Q: What surface does the nanobody cover on this phage minor tail protein from Treponema? Here are the sequences.

Target: MITFPFPITKLYGVQTGYVDNAVKQQYDSGRVVAWQKNTVVKRKYAVSCSVTRAQAQIFDEWYTKTLGGNGQPFSAPNLEGSAVQTVYRMDSPPTIEGQAYKTISMEWIEV

Starting nanobody: EVQLVESGGGVVQPGGSLRLSCVASRIPSPPRIMAWYRQTPGNQRDWLATILLNGVSAYADSVKGRFTVSRDNAKNTVYLQMNSLRPEDTALYYCRDYTRDYWGQGTLVTVSS

Modelled complex:
């Protein structure tokens, strides 16, 4: 299993959310009806990583050449603090911002 | 079929230096991302350093300034130069091919007075 390239101590600002589990149908009257898509509600996480320029290059190589893009599964330390490696995927492409120190902003979904 | 073999471990006094090697064999091309880890008894493996094919590298704070990772792509070898060794550096040291997710067998480093 491909592994996230940084230790959990590099990750910060973890925000826990939930994947929308409702299927919605809009009718010609404008009325919306919703029902449950799945029996299991998945968690998603917004997470950040503060890195040097060298570390940003490591992430870029990992993301583009090893992982092969968002949507591919990878293992990482559990974001809720357990010692167990957990499988995630990125819900959207990560972004990298900054100058001397860069911030990698990511959205991970439990697989 | 890929094989990673670490070497260079041994017994050294505090303040001493060691150079570890990790030779990758039976691979069609040099590993793109290589890393060093260490493990003490009863603990999980700790990340130490990572190096890309082009030589770009990063270090854990605990070893930054004391350890240097390097590679020789012609020999499919990655090195860990360890300076100013301390007793807490005593551990089993592993290399890892991130691309193929393989681990070496480890080489023991003992730092004792």
């Amino acid at each position: 299993m491909i592994t996230f390239p940084f230790p959990i101590t590099k990750l910060y600002g973890v925000q826990t959310g939930y994947v929308d589990n409702a299927v919605k149908q809009q009718y010609d009257s404008g009325r919306v009806v919703a029902w449950q898509k799945n029996t299991v509600v998945k968690r998603k996480y917004a997470v950040s990583c503060s890195v040097t320029r060298a570390q940003a290059q490591i992430f870029d190589e990992w993301y583009t050449k090893t992982l092969g893009g968002n949507g591919q599964p990878f293992s990482a330390p559990n974001l809720e603090g357990s010692a167990v490696q957990t499988v995630y995927r990125m819900d959207s492409p990560p972004t990298i911002e900054g100058q001397a120190y860069k911030t990698i902003s990511m959205e991970w979904i439990e697989v | 079929e890929v094989q990673l073999v670490e070497s260079g471990g041994g017994v050294v006094q505090p303040g001493g230096s060691l150079r570890l090697s990790c030779v990758a064999s039976r691979i069609p091309s040099p590993p793109r991302i290589m890393a060093w880890y260490r493990q003490t008894p009863g603990n999980q493996r700790d990340w130490l350093a990572t190096i890309l094919l082009n030589g770009v590298s990063a270090y854990a704070d605990s070893v930054k300034g004391r350890f240097t990772v390097s590679r020789d792509n012609a020999k499919n070898t990655v090195y860990l130069q360890m300076n100013s060794l301390r007793p807490e550096d005593t551990a089993l040291y592993y290399c890892r091919d991130y691309t193929r997710d393989y681990w070496g067998q480890g080489t023991l480093v003992t730092v004792s007075s």

A: It covers the target's N-terminal loop, from Met1 to Pro7, and a helical face running from Ala54 to Thr66. Nonpolar residues such as Pro5, Ile58 and Trp62 lie among polar ones such as Thr3, Glu61 and Lys65. Numbering is sequential along each chain, without an antibody scheme. All structures and binding outcomes here are computed, and none is measured.

Q: What happens with glycine in place of the binder's Arg32, valine in place of Leu52 and isoleucine in place of Thr99?

A: The mutant is predicted to bind more weakly than the starting design and has no reliable pose. Arg32, in CDR1, forms a salt bridge with the target's Glu61, while Leu52, in CDR2, rests against target Gln57, Ile58 and Glu61. Losing that charge and reach could both hurt, but the mutations cannot be separated.

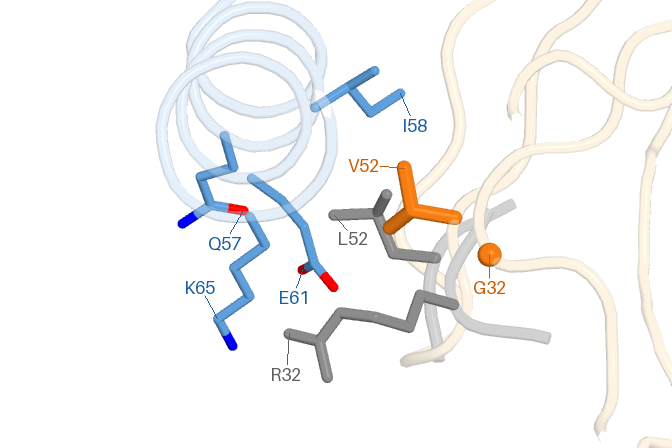
Valine at binder position 52 and glycine at 32 near target Gln57, Ile58, Glu61 and Lys65, with old side chains gray, new ones orange and target residues blue. Dashes in these pictures mark polar contacts in a single prediction; the text follows the consensus of the predictions, so the two can differ.

Q: And methionine in place of Val56, in CDR2?

A: Predicted affinity falls. Valine sits against the target's Ala54 and Gln57, and with methionine the binder's placement becomes uncertain. A long, flexible side chain may fit this spot less well than a compact one.

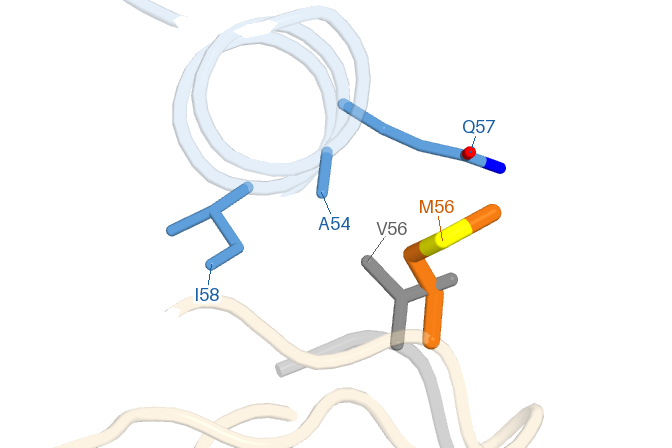
Methionine at binder position 56 near target Ala54, Gln57 and Ile58.

Q: What about methionine in place of Asp101, in CDR3?

A: This is predicted to strengthen binding and becomes the best design so far. Aspartate hydrogen-bonds to the backbone of the target's Met1, whereas methionine lies against target Ile2. The binder's Tyr98 also gains contact with target Trp62 and a backbone hydrogen bond to Thr66. A nonpolar side chain seems to suit the target's greasy N-terminus.

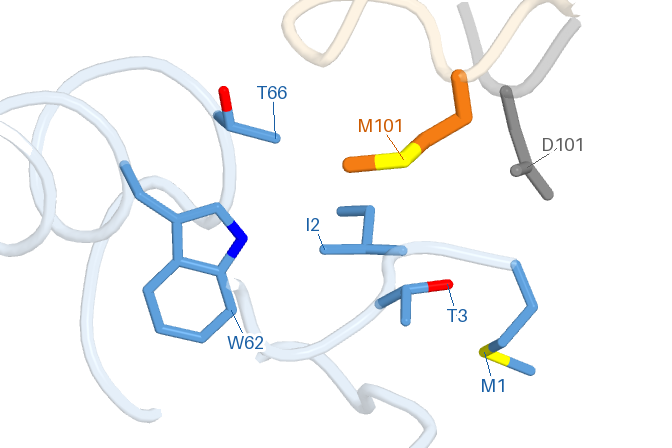
Methionine at binder position 101, with target Met1, Ile2, Thr3, Trp62 and Thr66.

Q: Keeping Met101, what about isoleucine in place of Thr50, leucine in place of Ala58 and phenylalanine in place of Tyr98?

A: The mutant is expected to be a much weaker binder, with no dependable pose. In CDR2, Thr50 touches the target's Ile58, and Ala58 touches its Gln55. Tyr98 hydrogen-bonds to the backbone of target Thr3 and Phe4, so phenylalanine's missing hydroxyl is one possible cause.

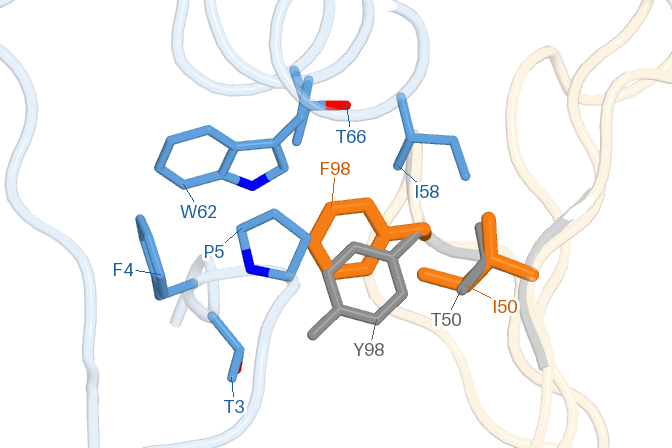
Phenylalanine at binder position 98 and isoleucine at 50, overlaid on the earlier pose near target Thr3, Phe4, Pro5 and Ile58.

Q: What does valine in place of the binder's Ala58 do alone?

A: It is predicted to weaken binding greatly. Alanine meets the target's Gln55, but the valine mutant cannot be placed with confidence. Valine branches right beside the backbone, which may be awkward here.

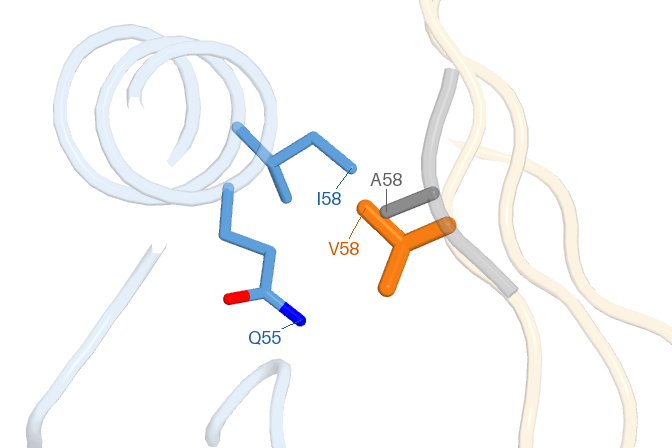
Valine at binder position 58 near target Gln55 and Ile58.

Q: How about isoleucine in place of Ala58, phenylalanine in place of Tyr98 and valine in place of Thr99?

A: Predicted affinity falls steeply, and no clear pose emerges. Isoleucine shares valine's early branch, and phenylalanine again removes a hydroxyl near the target's N-terminal backbone. Thr99 only grazes target Thr66. Any of the three could contribute.

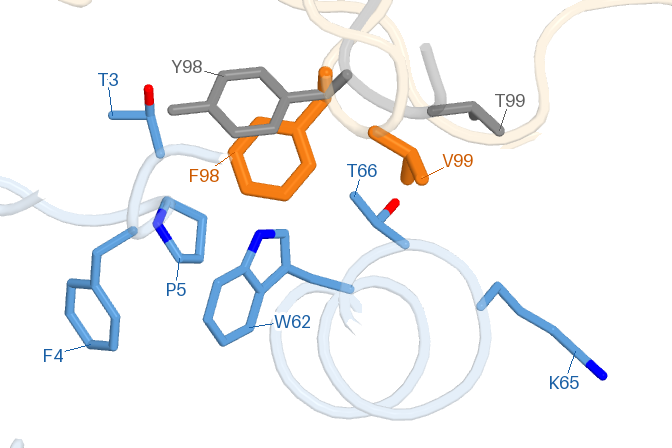
Phenylalanine at binder position 98 and valine at 99, overlaid on the earlier pose near target Thr3, Phe4, Trp62 and Thr66.

Q: And methionine in place of Thr50, phenylalanine in place of Leu52 and serine in place of Arg96?

A: This mutant is predicted to bind far more weakly, with its position unresolved. Thr50 and Leu52 both meet the target's Ile58, so enlarging them together may crowd the helix. Serine is also probably too short to keep Arg96's hydrogen bond from CDR3 to target Thr3.

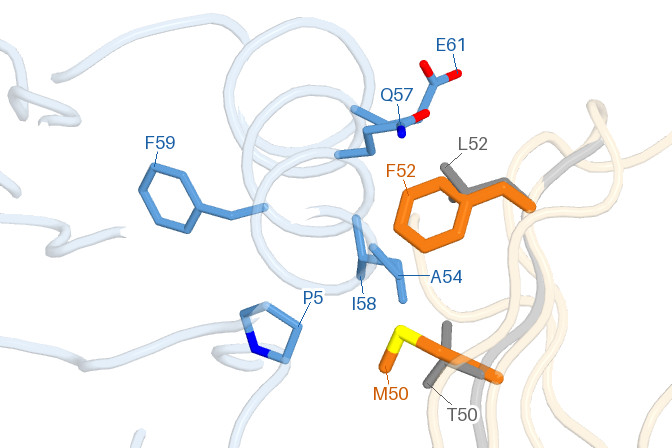
Phenylalanine at binder position 52 and methionine at 50, overlaid on the earlier pose near target Pro5, Gln57, Ile58 and Glu61.

Q: What about alanine in place of Ser57, histidine in place of Arg100 and aspartate in place of Met101?

A: A much weaker binder is expected, and the pose is unreliable. Ser57 only brushes the target's Ala54 and Ile58, and Arg100 has no lasting contact. Giving up Met101's contact with target Ile2 plausibly costs something, but the starting design holds a pose with aspartate, so that may not be the whole explanation.

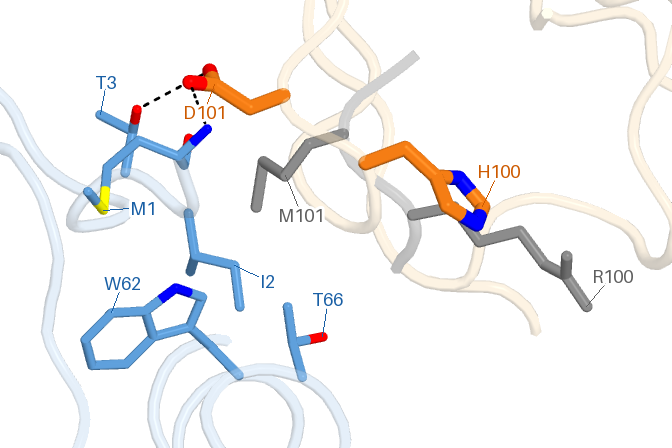
Aspartate at binder position 101 and histidine at 100, with target Met1, Ile2 and Thr3.

Q: What does aspartate in place of Thr99 do?

A: Predicted affinity falls sharply, leaving no trustworthy pose. Threonine makes only a glancing contact with the target's Thr66, which does not explain so large a loss. The new charge might disturb the shape of CDR3.

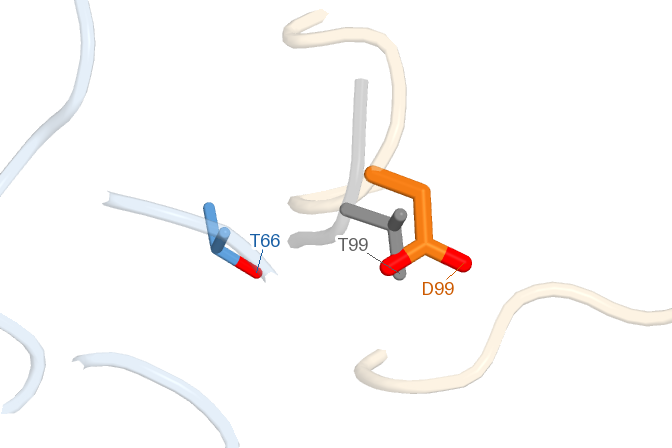
Aspartate at binder position 99 near target Thr66.

Q: How about isoleucine in place of Thr50, leucine in place of Ala58 and threonine in place of Tyr59?

A: The mutant is predicted to bind much more tightly, and all three mutations enter the best design so far. Ile50 keeps contact with the target's Ile58 and adds Pro5. Leu58 keeps target Gln55 and reaches Phe6 and Lys10. Both thus appear to link the N-terminal region to the helix through nonpolar packing, while position 59 has no lasting contact before or after. The binder's Trp47 gains a hydrogen bond to the backbone of target Pro5, and its Asn54 gains one to target Gln57.

Ile50 and Leu58 also appear in the earlier mutant with Phe98. That casts suspicion on the phenylalanine, although Thr59 could be helping indirectly.

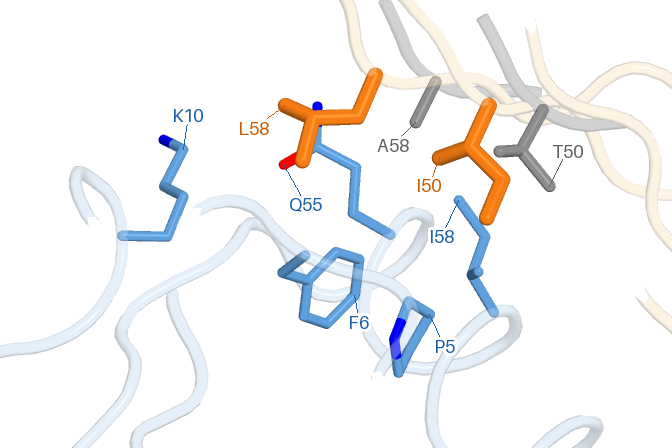
Leucine at binder position 58 and isoleucine at 50 near target Pro5, Phe6, Lys10, Gln55 and Ile58.

Q: From there, what about tryptophan in place of Val56, phenylalanine in place of Ser57 and asparagine in place of Leu58?

A: Together they are predicted to weaken binding severely, and the docking becomes uncertain. Val56 now nestles against the target's Ala54, Gln55 and Ile58, and Ser57's backbone hydrogen-bonds to Gln55. Two large rings may crowd this stretch, while polar asparagine is probably a poor partner for target Phe6.

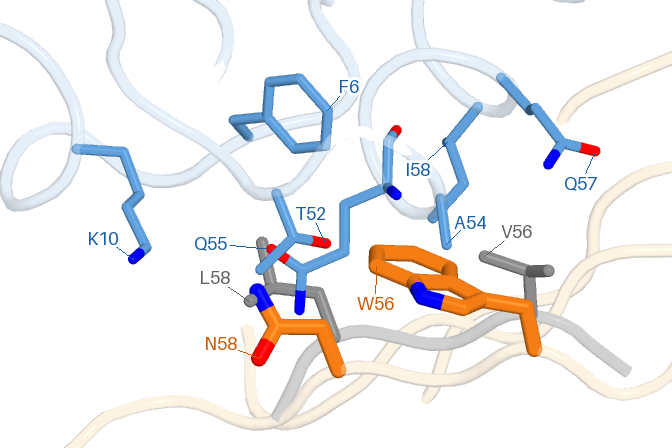
Tryptophan at binder position 56 and asparagine at 58, overlaid on the earlier pose near target Phe6, Lys10, Ala54 and Gln55.

Q: And just alanine in place of Leu58?

A: Predicted affinity falls a long way. Alanine still touches the target's Gln55 but no longer reaches Phe6 or Lys10. The hydrogen bonds from binder Asn54 to target Gln57 and from binder Ser57 to target Gln55 also disappear. This single reversal isolates leucine's contribution and suggests that it steadies the rest of CDR2.

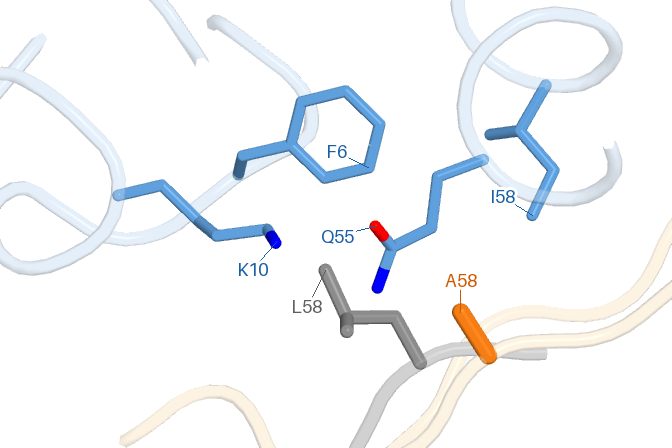
Alanine at binder position 58 near target Phe6, Lys10, Gln55 and Ile58.

Q: What about tyrosine in place of Arg32, alanine in place of Ile50 and isoleucine in place of Asn54?

A: The mutant is expected to be a far weaker binder and finds no convincing pose. Tyrosine cannot form the salt bridge to the target's Glu61, alanine offers less surface to its Pro5 and Ile58, and isoleucine cannot make the side-chain hydrogen bond to its Gln57. Their separate costs are unknown.

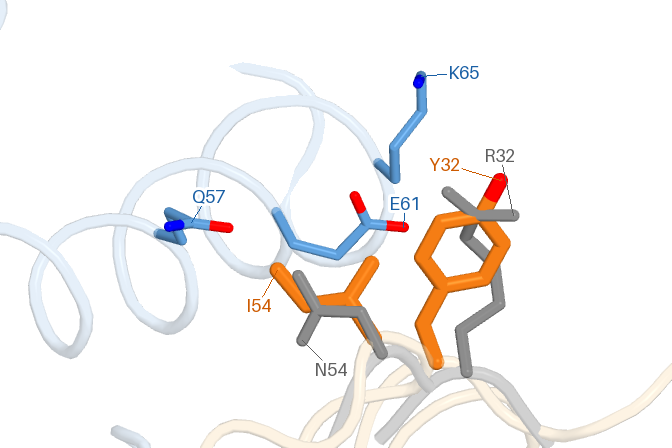
Tyrosine at binder position 32 and isoleucine at 54, overlaid on the earlier pose near target Gln57, Glu61 and Lys65.

Q: How about methionine in place of Leu52, glutamine in place of Arg96 and isoleucine in place of Tyr98?

A: This one is predicted to bind much more weakly. Met52 keeps leucine's partners, and Gln96 still hydrogen-bonds to the target's Thr3. Ile98 touches target Trp62 and makes a backbone hydrogen bond with Thr3, but loses tyrosine's packing along Thr3, Phe4 and Pro5 and its hydrogen bond to Phe4's backbone. The binder's Met101 also shifts from target Ile2 and Thr3 to Met1. The contacts point toward position 98, without isolating it.

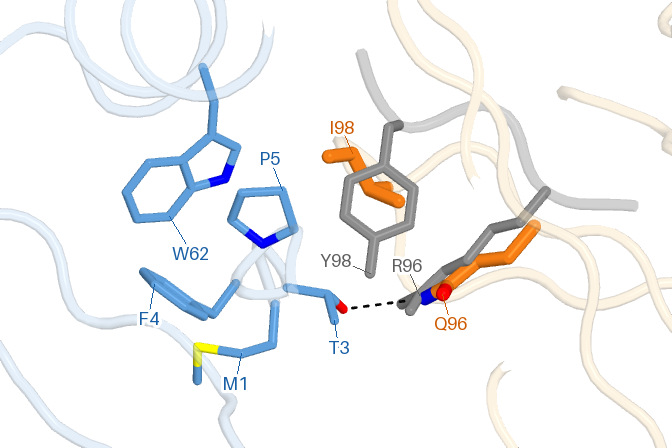
Isoleucine at binder position 98 and glutamine at 96, with target Met1, Thr3, Phe4, Pro5 and Trp62.

Q: What does alanine in place of Ser57 do alone?

A: Predicted affinity is essentially unchanged, and the best design so far keeps serine. The hydrogen bond to the target's Gln55 comes from the binder's backbone, so alanine makes it too. The hydroxyl seems dispensable.

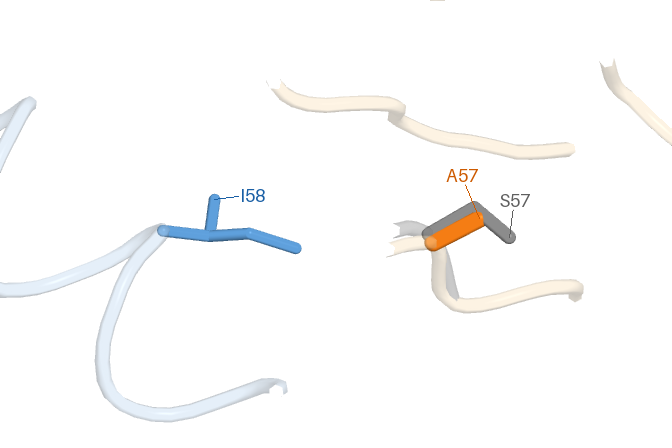
Alanine at binder position 57 near target Ile58.

Q: And tyrosine in place of Arg32, leucine in place of Ile33 and glutamate in place of Leu52?

A: The combination is predicted to weaken binding greatly, and no pose is well supported. All three original residues touch the target's Glu61, and Ile33 also meets its Trp62. Removing a positive charge while adding a negative one beside Glu61 probably turns attraction into repulsion.

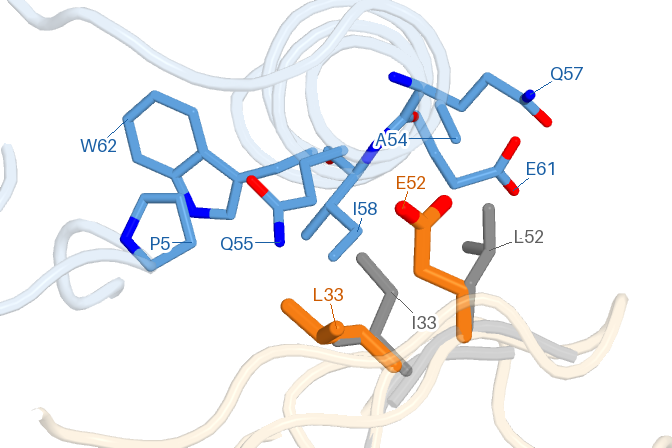
Glutamate at binder position 52 and leucine at 33, overlaid on the earlier pose near target Gln57, Ile58, Glu61 and Trp62.

Q: What about asparagine in place of Leu52, methionine in place of Arg96 and tyrosine in place of Thr99?

A: Predicted affinity falls. Asn52 keeps the target's Ile58 but loses Gln57 and Glu61, and Met96 only skims target Met1 and Thr3, without arginine's hydrogen bond. Tyr99 reaches target Lys65, which apparently does not compensate. The binder's Gln44 and Asn54 also lose their hydrogen bonds to target Ala83 and Gln57, respectively.

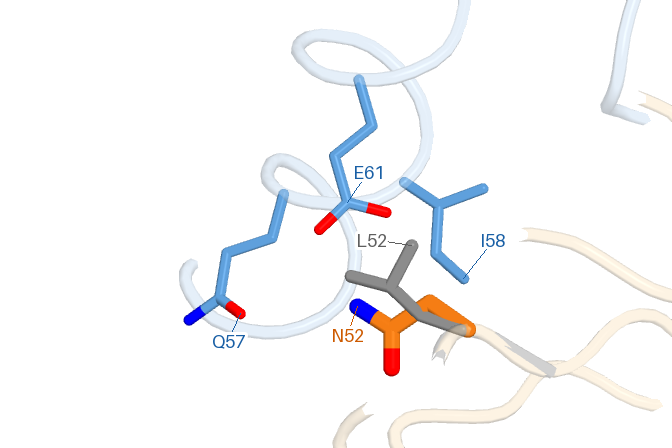
Asparagine at binder position 52 near target Gln57, Ile58 and Glu61.

Q: Which design comes out best overall?

A: It is the one carrying Ile50, Leu58, Thr59 and Met101. It is predicted to bind much more tightly than the starting design, with a confidently modelled interface.

Final nanobody: EVQLVESGGGVVQPGGSLRLSCVASRIPSPPRIMAWYRQTPGNQRDWLAIILLNGVSLTADSVKGRFTVSRDNAKNTVYLQMNSLRPEDTALYYCRDYTRMYWGQGTLVTVSS

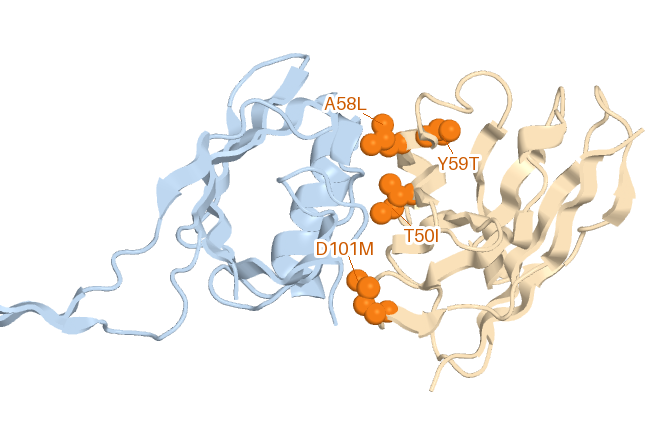
The final complex, with the target pale blue, the binder pale orange and the side chains that differ from the start as orange spheres.

Q: What does this target want from a binder?

A: The predictions favor nonpolar side chains that cover both its N-terminal region and its helix. Single mutations support leucine at binder position 58, reaching target Phe6 and Lys10, methionine at 101, beside target Ile2, and compact valine at 56.

Contacts and combined mutations give less direct support to the binder's Ile50 and Leu52 around target Ile58, its Ile33 against Trp62, and its Trp47 and Tyr98 along the N-terminal loop. They also favor keeping polar links from binder Arg32 to target Glu61, binder Asn54 to target Gln57 and binder Arg96 to target Thr3. Binder position 57 accepts serine or alanine.

The predictions argue against alanine or valine at binder position 58, methionine at 56 and aspartate at 99. More tentatively, they disfavor replacing Tyr98, crowding CDR2 with large rings or putting a negative charge beside the target's Glu61.